Notes on a designed minibinder against an immunity protein 50 from Streptomyces

The surface covered here is a patchwork: exposed aromatic side chains, a cluster of acidic groups, a stretch of loop carrying an arginine, and the very end of the protein chain. It belongs to immunity protein 50 of a Streptomyces polymorphic toxin system, and the chain used may be one domain of the full protein. Immunity proteins of this kind protect a cell from its own toxins. The structures and the binding effects described below are all model predictions, not laboratory findings.

Target sequence: MELINLSDEEQGVVVRILRGGKFGEQPEYDFLEAEIIVSSHFAQGRLDLSISGYDLEVWRALLVSLSSGRSVTWLESGRSPRLIVNPEGDSGCAEISVYDAPVSQIEVTVPVSIDANWISRHRSKLDAIEREFPLI

Starting binder sequence: QVHVHSKKDGDLRRFNVEFHVEEDGEDLRLTFFINVKDGEIEVTPHFPGVTEEEIERYSDLIEELEELAIEIVEEALQ

Predicted structure:
């Protein structure tokens, strides 16, 4: 189930929820196991990540910042891959960077075409994830 | 920095106590899931991206933060 899909016909970055994790039999999850995938015609990469309820709270707030044209960094603290989204004004493009720190310290930047509805689509994806995987 | 989420489910209180700390120039996320039922506290650590070597290296910090997480939970239950 996709939380983030910043892709065009050529390349992109996807964050996909794989499963919920919990300690007990209650309906809510404690965390989500996910993967971040960078794809292009010449290179592909995949990293595991763990997503907390706080991380989703932050992502929702960052979507607001993105709607005003600001560059954002998600997962910027901790030992998680960082996602950097830089909208390039009214150009219909964004730069998406994935930084794998501290493990490989490799940063991959992928330009993607975006449309006018990309933020509303990602708000809807987040809503769907929260319905499928309720967190505490 | 610390972020706390909690939920009550009948007799069970569940807490997610998430510490964001910088140590040796590195950012660490050290999370403790804490369940409280009938006055009994159960702590499950969750340290995404932290290696076993780092867990040993930072064992004193981790013990300190676990104690702090329990104190936070106990204050919230008053």
């Amino acid at each position: 189930m996709e939380l983030i899909n910043l892709s065009d016909e050529e390349q992109g970055v996807v964050v996909r929820i794989l499963r919920g994790g919990k300690f007990g039999e209650q309906p809510e999850y404690d965390f989500l196991e996910a993967e971040i995938i960078v794809s292009s015609h010449f290179a592909q990469g995949r990293l595991d990540l763990s997503i907390s309820g706080y991380d989703l709270e932050v992502w929702r707030a960052l979507l607001v910042s993105l709607s005003s044209g600001r560059s954002v960094t998600w997962l910027e603290s901790g030992r998680s891959p960082r996602l950097i989204v830089n909208p390039e004004g009214d150009s219909g493009c964004a730069e998406i960077s994935v930084y794998d720190a501290p493990v490989s310290q490799i940063e991959v930047t992928v330009p993607v075409s975006i449309d006018a509805n990309w933020i509303s689509r990602h708000r809807s994806k987040l809503d769907a994830i929260e319905r499928e995987f309720p967190l505490i | 920095q610390v972020h706390v989420h909690s939920k009550k489910d009948g007799d069970l209180r569940r807490f997610n106590v998430e510490f964001h700390v910088e140590e040796d120039g590195e950012d660490l996320r050290l999370t403790f899931f804490i369940n409280v039922k009938d006055g009994e506290i159960e702590v499950t650590p969750h340290f995404p991206g932290v290696t076993e070597e780092e867990i040993e290296r930072y064992s004193d910090l981790i013990e300190e933060l676990e104690e702090l997480a329990i104190e936070i939970v106990e204050e919230a239950l008053q």

Both chains are numbered sequentially. On the target, the covered surface runs through the loop residues F23, G24, Q26, P27 and E28 into the strand residues D30 and F31. Beside these lie S50 and S52, then the short helical stretch G53, Y54, D55 and E57. The loop from L75 to R79 forms one edge, and I136, the last residue, sits near E28. The binder is a 78-residue minibinder that meets this surface mostly with a four-stranded sheet, helped by a loop and one helix. In the starting model, binder H3, E18 and H20 lie against target Y54, binder R14 pairs with target E28 and D30, binder F33 covers the target's phenylalanines, and binder E54 reaches target R79. Each variant below is compared with the parent sequence, meaning the best design so far.

The first variant is R29L/F33S, both on the binder's third strand. In the parent sequence R29 forms a salt bridge with target D55, while F33 lies against target F23, D30 and F31. The modelled interaction gets weaker, and the parent sequence stays. Neither new side chain is placed with confidence, so there are no new contacts to read. Leucine cannot pair with an acid and serine offers little greasy surface to two phenylalanines, so either loss may contribute; the pair does not show which matters more.

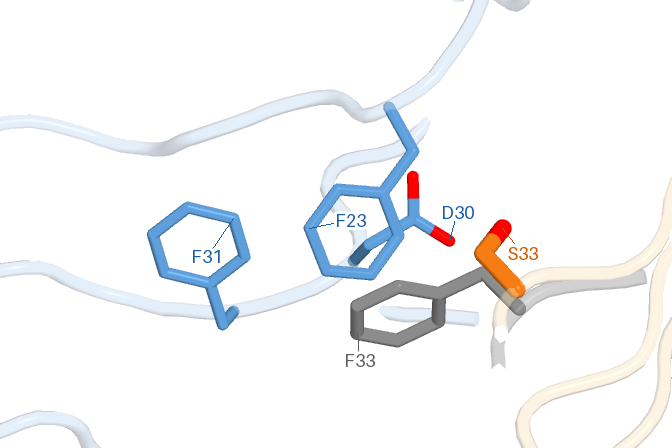
F33S on the binder, with the old side chain in gray, the new one in orange and target residues F23, D30 and F31 in blue. Only one of the repeated predictions is pictured each time, with dashes for its possible hydrogen bonds; the text follows the consensus of the predictions, so the two can differ.

The next variant, E54R, changes the binder's helix. E54 makes a salt bridge with target R79, and the mutation puts a positive charge where there was a negative one. The modelled interaction gets weaker, so E54 is kept. The model gives no reliable position for the new arginine. The likely reason is charge: two arginines repel, where glutamate and arginine attract.

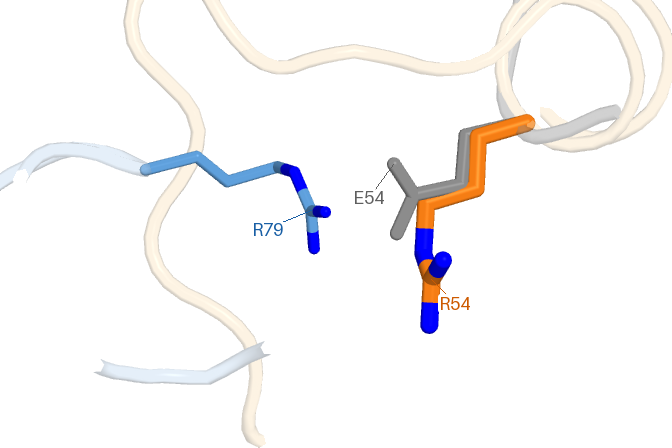
E54R on the binder's helix, with target residue R79.

H5Y/P48F joins a mutation on the first strand to one in the loop after the fourth. H5 is busy in the parent sequence: it rests against target G53, Y54 and I136, hydrogen-bonds to E57, and makes another hydrogen bond to the backbone of I136. P48 lies against target S50. With both residues replaced by larger aromatics, the modelled interaction weakens, and the parent sequence is unchanged. Both new side chains are uncertain in the model. Added bulk may be hard to fit at one site or both, but the two effects cannot be separated.

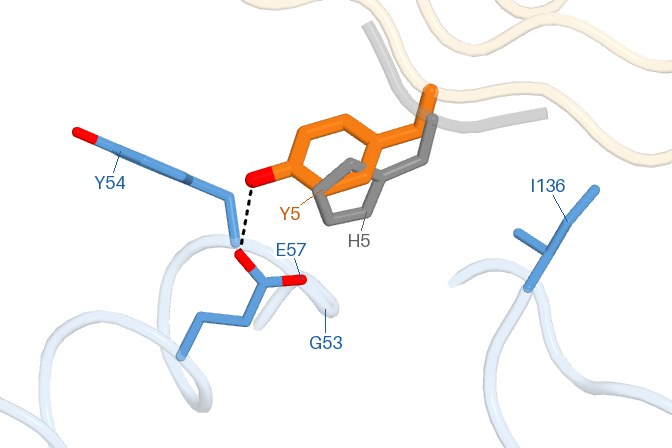
H5Y on the binder's first strand, with target residues G53, Y54, E57 and I136.

R14E reverses a charge on the second strand. R14 lies along target Q26 and I136 and forms salt bridges with target E28 and D30. The modelled interaction becomes weaker, and R14 remains. The glutamate has no dependable placement. An acid facing two acids would be expected to repel them, which fits the result.

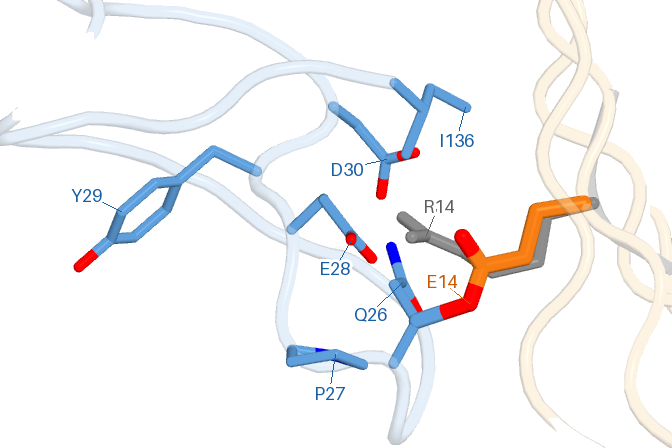
R14E on the binder's second strand, with target residues Q26, P27, E28, Y29, D30 and I136.

K7V trades a long, positively charged side chain on the first strand for a short, nonpolar one. K7 touches target E28 and I136 and forms a salt bridge with E28. The modelled interaction gets much stronger, and K7V is carried into the parent sequence. V7 still lies against E28 and I136, though the salt bridge is gone. Nearby, binder R14 gives up its salt bridge with E28 and gains a hydrogen bond to target Q26; binder H46 loses its hydrogen bond to S50 and now rests on F23, and binder F33 no longer touches F31. A nonpolar side chain beside I136 probably suits this spot, although the contacts alone do not account for so large a gain.

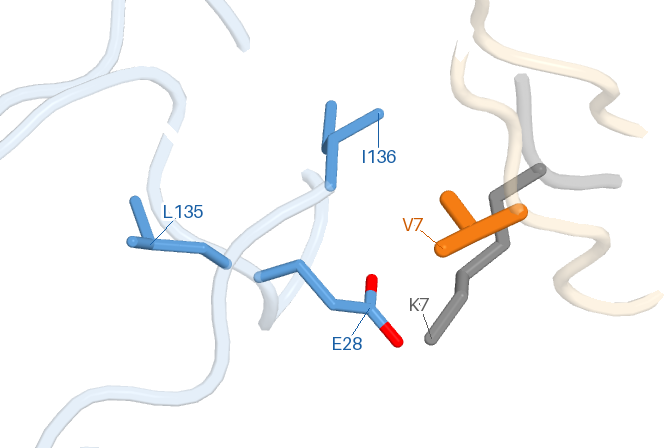
K7V on the binder's first strand, with target residues E28, L135 and I136.

R14N returns to the second strand. In the new parent sequence R14 hydrogen-bonds to target Q26, lies against Q26 and I136, and keeps its salt bridge with D30. Asparagine is polar but shorter and uncharged. The modelled interaction gets much weaker, and R14 stays. The asparagine has no confident position. Since both the acidic and the neutral replacement at this site fare badly, the positive charge opposite D30 is a reasonable candidate for what is missed.

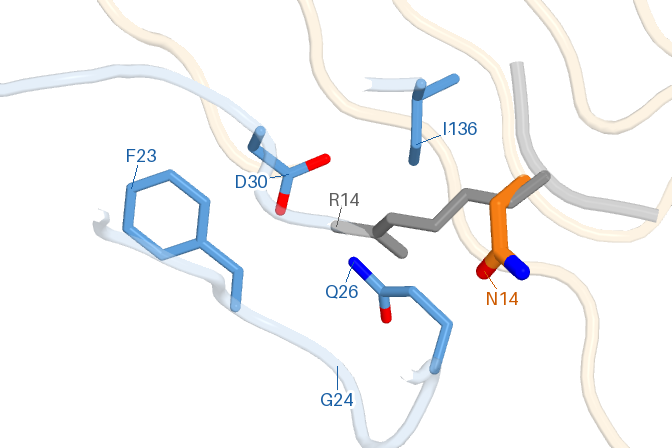
R14N on the binder's second strand, with target residues F23, G24, Q26, D30 and I136.

F15Y adds a hydroxyl group to a second-strand phenylalanine that only grazes target I136. The modelled interaction is essentially unchanged, and the parent sequence is retained. Y15 makes no lasting contact with the target, and neighboring binder N16 loses its touch on I136. The added polar group appears to be tolerated while the aromatic ring remains.

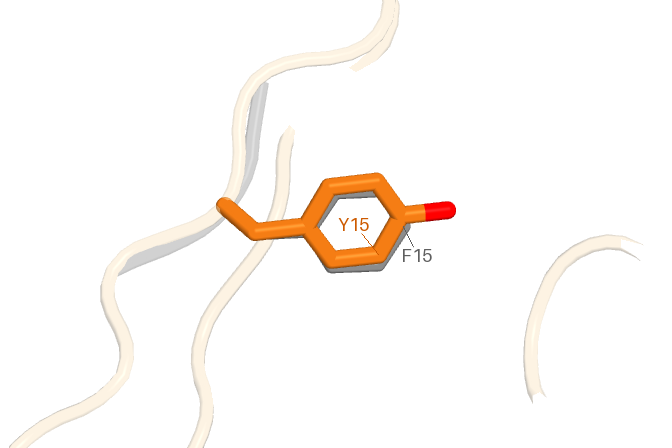
F15Y on the binder's second strand; no target residue is close enough to be drawn.

T44A trims a fourth-strand side chain that rests against target F23. The modelled interaction gets much weaker, and T44 stays. A44 still touches F23, but other binder residues shift: V7 leaves E28, H46 leaves F23, and R14 exchanges its hydrogen bond to Q26 for a salt bridge with E28 and a hydrogen bond to that residue's backbone. F33 also regains contact with F31. With gains and losses mixed, the contacts do not clearly explain the size of the drop; the smaller alanine may simply cover less of F23.

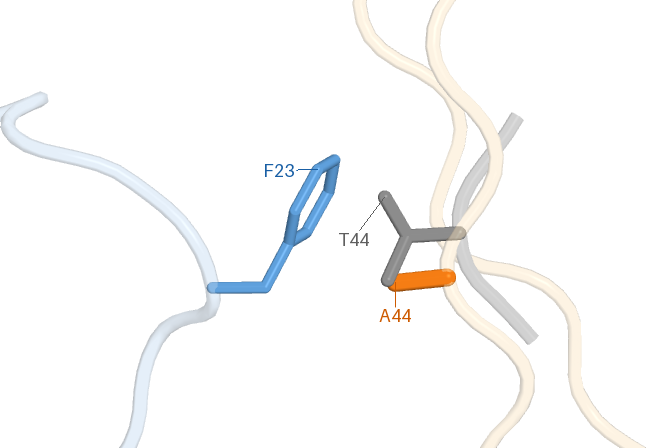
T44A on the binder's fourth strand, with target residue F23.

F15L revisits the phenylalanine that grazes target I136, this time replacing its ring with a branched nonpolar chain. The modelled interaction weakens greatly, and F15 is kept. The leucine's position is uncertain. Leucine is nonpolar too, so greasiness alone does not seem to be enough; together with the neutral result for tyrosine, this suggests that the aromatic ring matters. Because F15 has so little contact with the target, its role may lie mainly within the binder, but that is a guess.

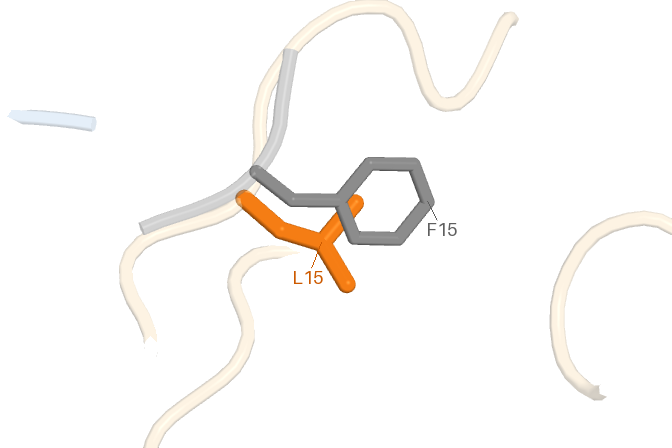
F15L on the binder's second strand; no target residue is close enough to be drawn.

V50Y changes a loop residue that has no steady contact with the target, replacing a small nonpolar side chain with a large aromatic one. The modelled interaction gets stronger, and Y50 joins the parent sequence. Y50 now lies against target R79. Elsewhere on the binder, E18 touches Y54, R29 hydrogen-bonds to S52, and the backbone of D27 bonds to the backbone of G78 instead of to R79, while N16 loses I136. The probable gain is the tyrosine's broad aromatic surface, which can rest favorably against an arginine.

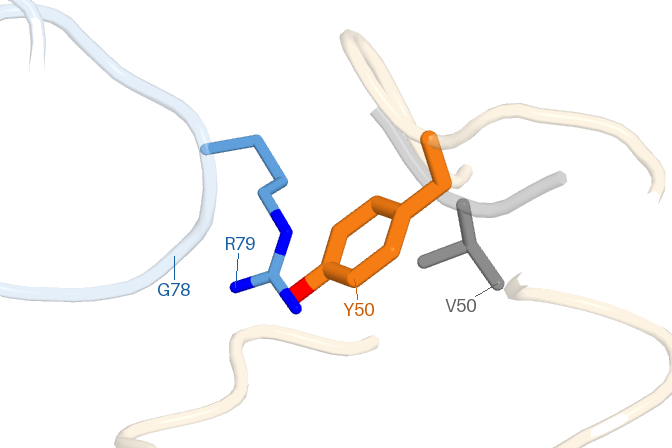
V50Y in the binder's loop, with target residues G78 and R79.

D9H/D27N removes two acidic side chains from the binder, one on the first strand and one on the third. D9 just brushes target Q26 and P27, in a region that also holds the acidic E28. D27 lies against target S77, and its backbone hydrogen-bonds to the backbone of G78. The modelled interaction gets much stronger, and both mutations enter the parent sequence. H9 rests against P27 and E28 and hydrogen-bonds to E28. N27 keeps the contacts D27 had, while binder H20 and R29 now touch S77 as well. Taking a negative charge away from E28 plausibly helps, but the two mutations arrive together and the gain cannot be divided between them.

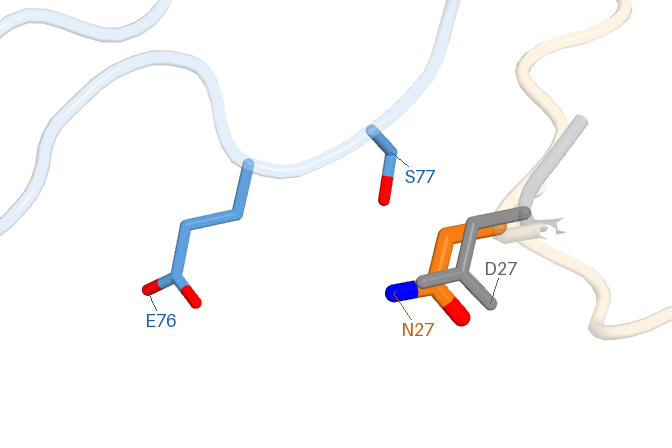
D27N on the binder's third strand, with target residues E76 and S77.

E63A lies on the binder's helix, where E63 has no steady contact with the target. The mutation removes both its charge and most of its side chain. The modelled interaction stays about level, so the parent sequence is left alone. A63 makes no steady contact either, which fits a position that plays little direct part in the interface.

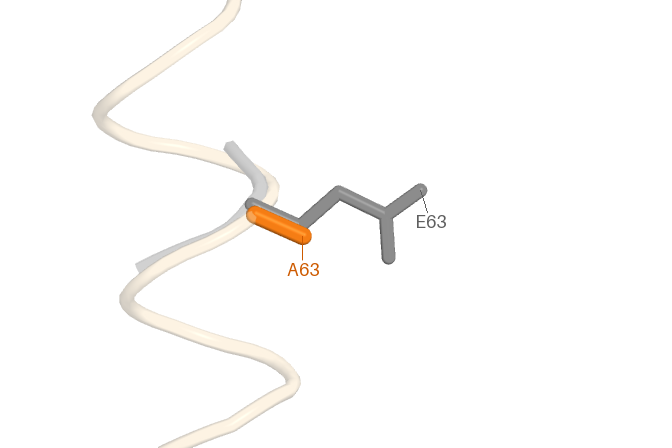
E63A on the binder's helix; no target residue is close enough to be drawn.

S6A/E18D pairs a small change on the first strand with a shortened acid on the second. S6 only skims target I136. E18 hydrogen-bonds to target S52 and lies against Y54, though it also sits near D55, which carries the same charge. The modelled interaction gets weaker, and the parent sequence holds. A6 skims I136 much as serine did, but D18 has only a slight touch on Y54 and no hydrogen bond to S52. Aspartate is shorter by one carbon and may not reach, though S6A cannot be excluded as a contributor.

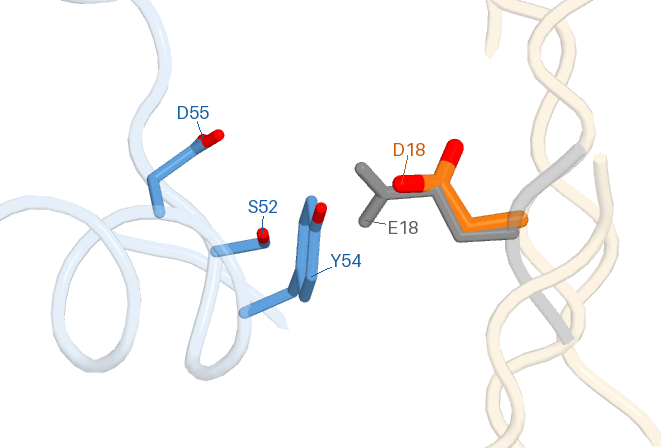
E18D on the binder's second strand, with target residues S52, Y54 and D55.

E18R/R29Q moves a positive charge from the third strand to the second. E18 has the contacts just described, including its like-charged neighbor D55; R29 forms a salt bridge with target D55 and rests against S77. The modelled interaction gets much weaker, and neither mutation is kept. On paper the new side chains look well occupied: R18 keeps S52 and Y54 and gains a salt bridge with D55, while Q29 touches S77 and G78 and hydrogen-bonds to S77, both to its side chain and to its backbone. Meanwhile binder H5 loses G53, H9 no longer lies against E28, and H20 loses its hydrogen bond to S77. Those losses may matter, but the contacts do not settle the cause, and the two mutations are not separated.

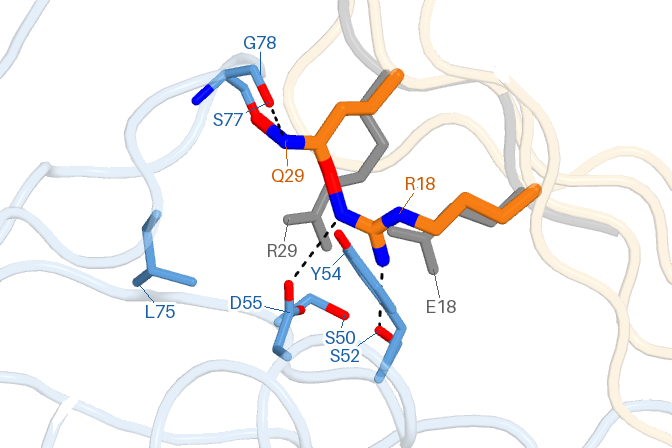
R29Q and E18R on the binder, with target residues S50, S52, Y54, D55, L75, S77 and G78.

N27Y puts a large aromatic side chain on the third strand. N27 lies against target S77, and its backbone hydrogen-bonds to the backbone of G78. The modelled interaction gets weaker, so asparagine stays. Y27 preserves both of those contacts, but binder H20 no longer touches S77. The extra size may crowd this small-residue stretch of the target.

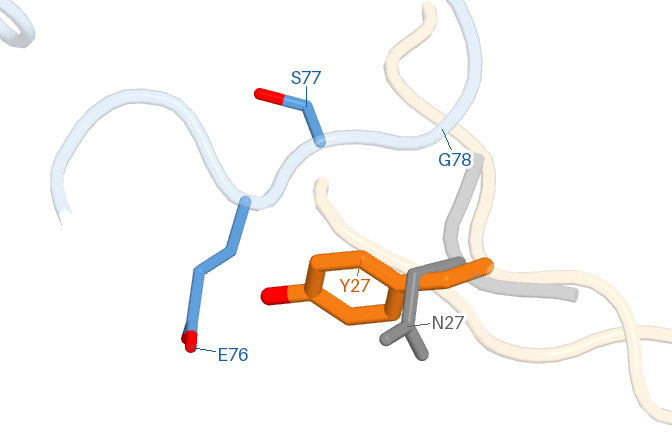
N27Y on the binder's third strand, with target residues E76, S77 and G78.

Y58F removes a hydroxyl from a helix residue that lightly touches target R79. The modelled interaction holds steady, and Y58 remains in the parent sequence. F58 keeps the same light touch. The hydroxyl seems to contribute little here.

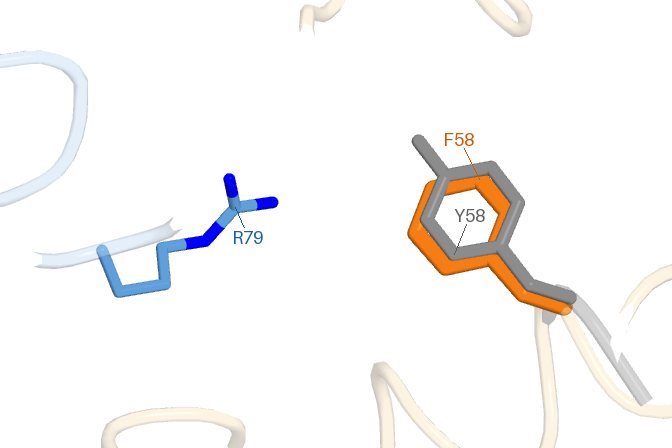
Y58F on the binder's helix, with target residue R79.

T44W goes the opposite way from alanine at the fourth-strand site, placing a much larger aromatic against target F23, which T44 already touches. The modelled interaction gets weaker, and threonine stays. W44 still rests against F23, but binder R14 loses its hydrogen bond to Q26. Greater aromatic surface does not pay off here, perhaps because the side chain is too bulky for its surroundings.

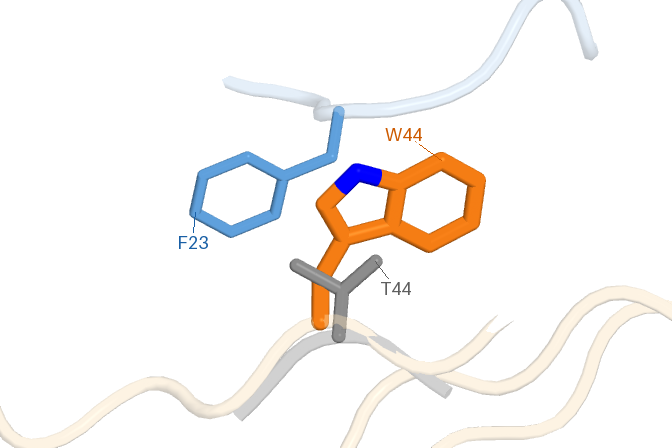
T44W on the binder's fourth strand, with target residue F23.

Y50Q tests the loop position again. Y50 lies against target R79; glutamine is polar, uncharged and has no ring. The modelled interaction gets weaker, and Y50 is retained. Q50 still touches R79, while binder R29 loses its contact with S77. The aromatic surface of tyrosine is probably the better partner for the arginine.

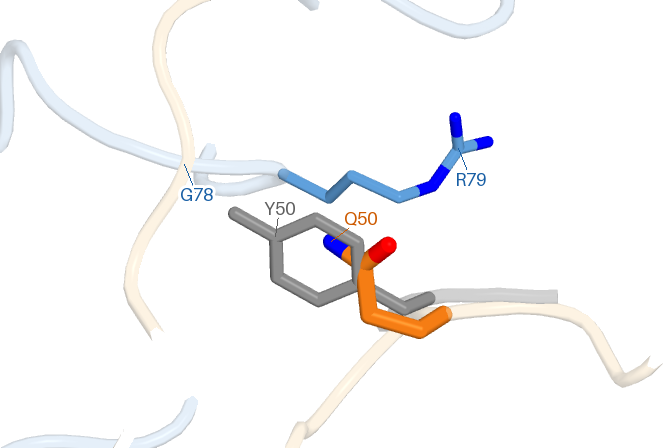
Y50Q in the binder's loop, with target residues G78 and R79.

E54D shortens the helix acid that forms a salt bridge with target R79 but keeps its negative charge. The modelled interaction is nearly unchanged, and the parent sequence keeps glutamate. D54 forms the salt bridge too. This suggests that at position 54 the charge counts for more than the exact length.

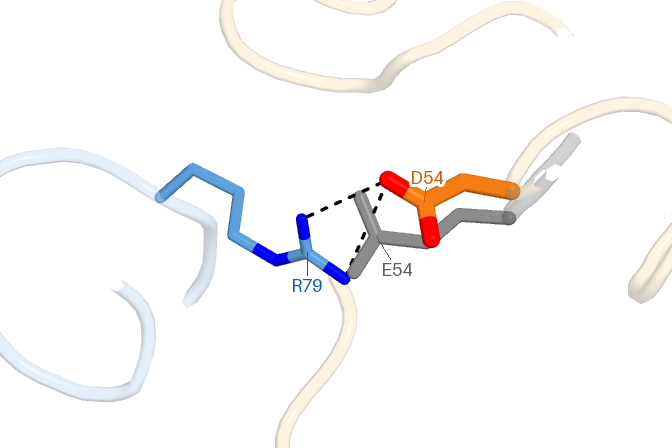
E54D on the binder's helix, with target residue R79.

The best design overall is therefore the parent sequence carrying K7V, V50Y, D9H and D27N. Its modelled interaction is much stronger than that of the starting binder.

Final binder sequence: QVHVHSVKHGDLRRFNVEFHVEEDGENLRLTFFINVKDGEIEVTPHFPGYTEEEIERYSDLIEELEELAIEIVEEALQ

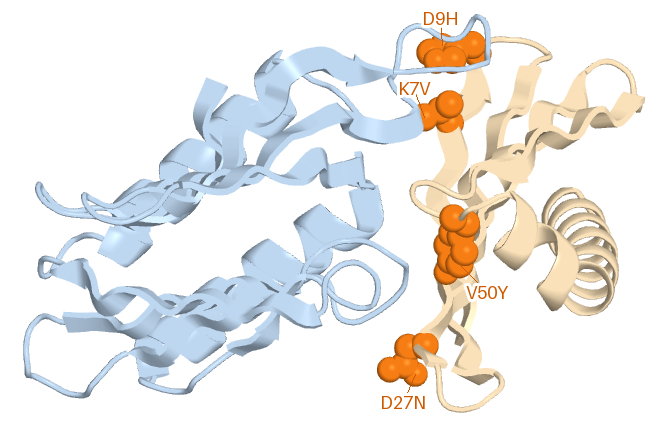
The whole final complex, with the target in pale blue, the binder in pale orange and the side chains that differ from the start as orange spheres.

Taken together, the predictions favor a binder that matches this target patch by patch. Near the target's Q26, D30 and I136, position 14 wants arginine: both an acid and a neutral asparagine weaken the modelled interaction. Beside E28 and I136, position 7 favors nonpolar valine over lysine, even at the cost of a salt bridge. Close by, histidine at position 9 gives E28 a hydrogen-bonding partner in place of a like charge, though its benefit was seen only together with D27N. At position 27, asparagine is preferred to tyrosine; whether it beats aspartate by itself remains open.

Around target R79, the predictions favor an acid at position 54, where glutamate and aspartate serve about equally and arginine does not, and an aromatic tyrosine at position 50 rather than valine or glutamine. Against F23, position 44 favors a mid-sized threonine over both alanine and tryptophan. Position 15 calls for an aromatic ring, phenylalanine or tyrosine, despite its slight contact with the target.

Other positions carry more doubt, because they changed only in pairs. Keeping H5, E18, R29, F33 and P48 is the cautious choice: each changed in at least one pair that weakened the modelled interaction, but no single residue can be blamed. Positions 58 and 63 look tolerant of the changes tried.

What to avoid follows from the same pattern: a positive charge at position 54 facing R79, an acid at position 14 facing E28 and D30, and added bulk at positions 27 and 44. A final caution is that keeping a contact is not enough. Several weaker variants still touch the same target residue, so size, charge and the effect on neighboring side chains deserve as much attention as the contact itself.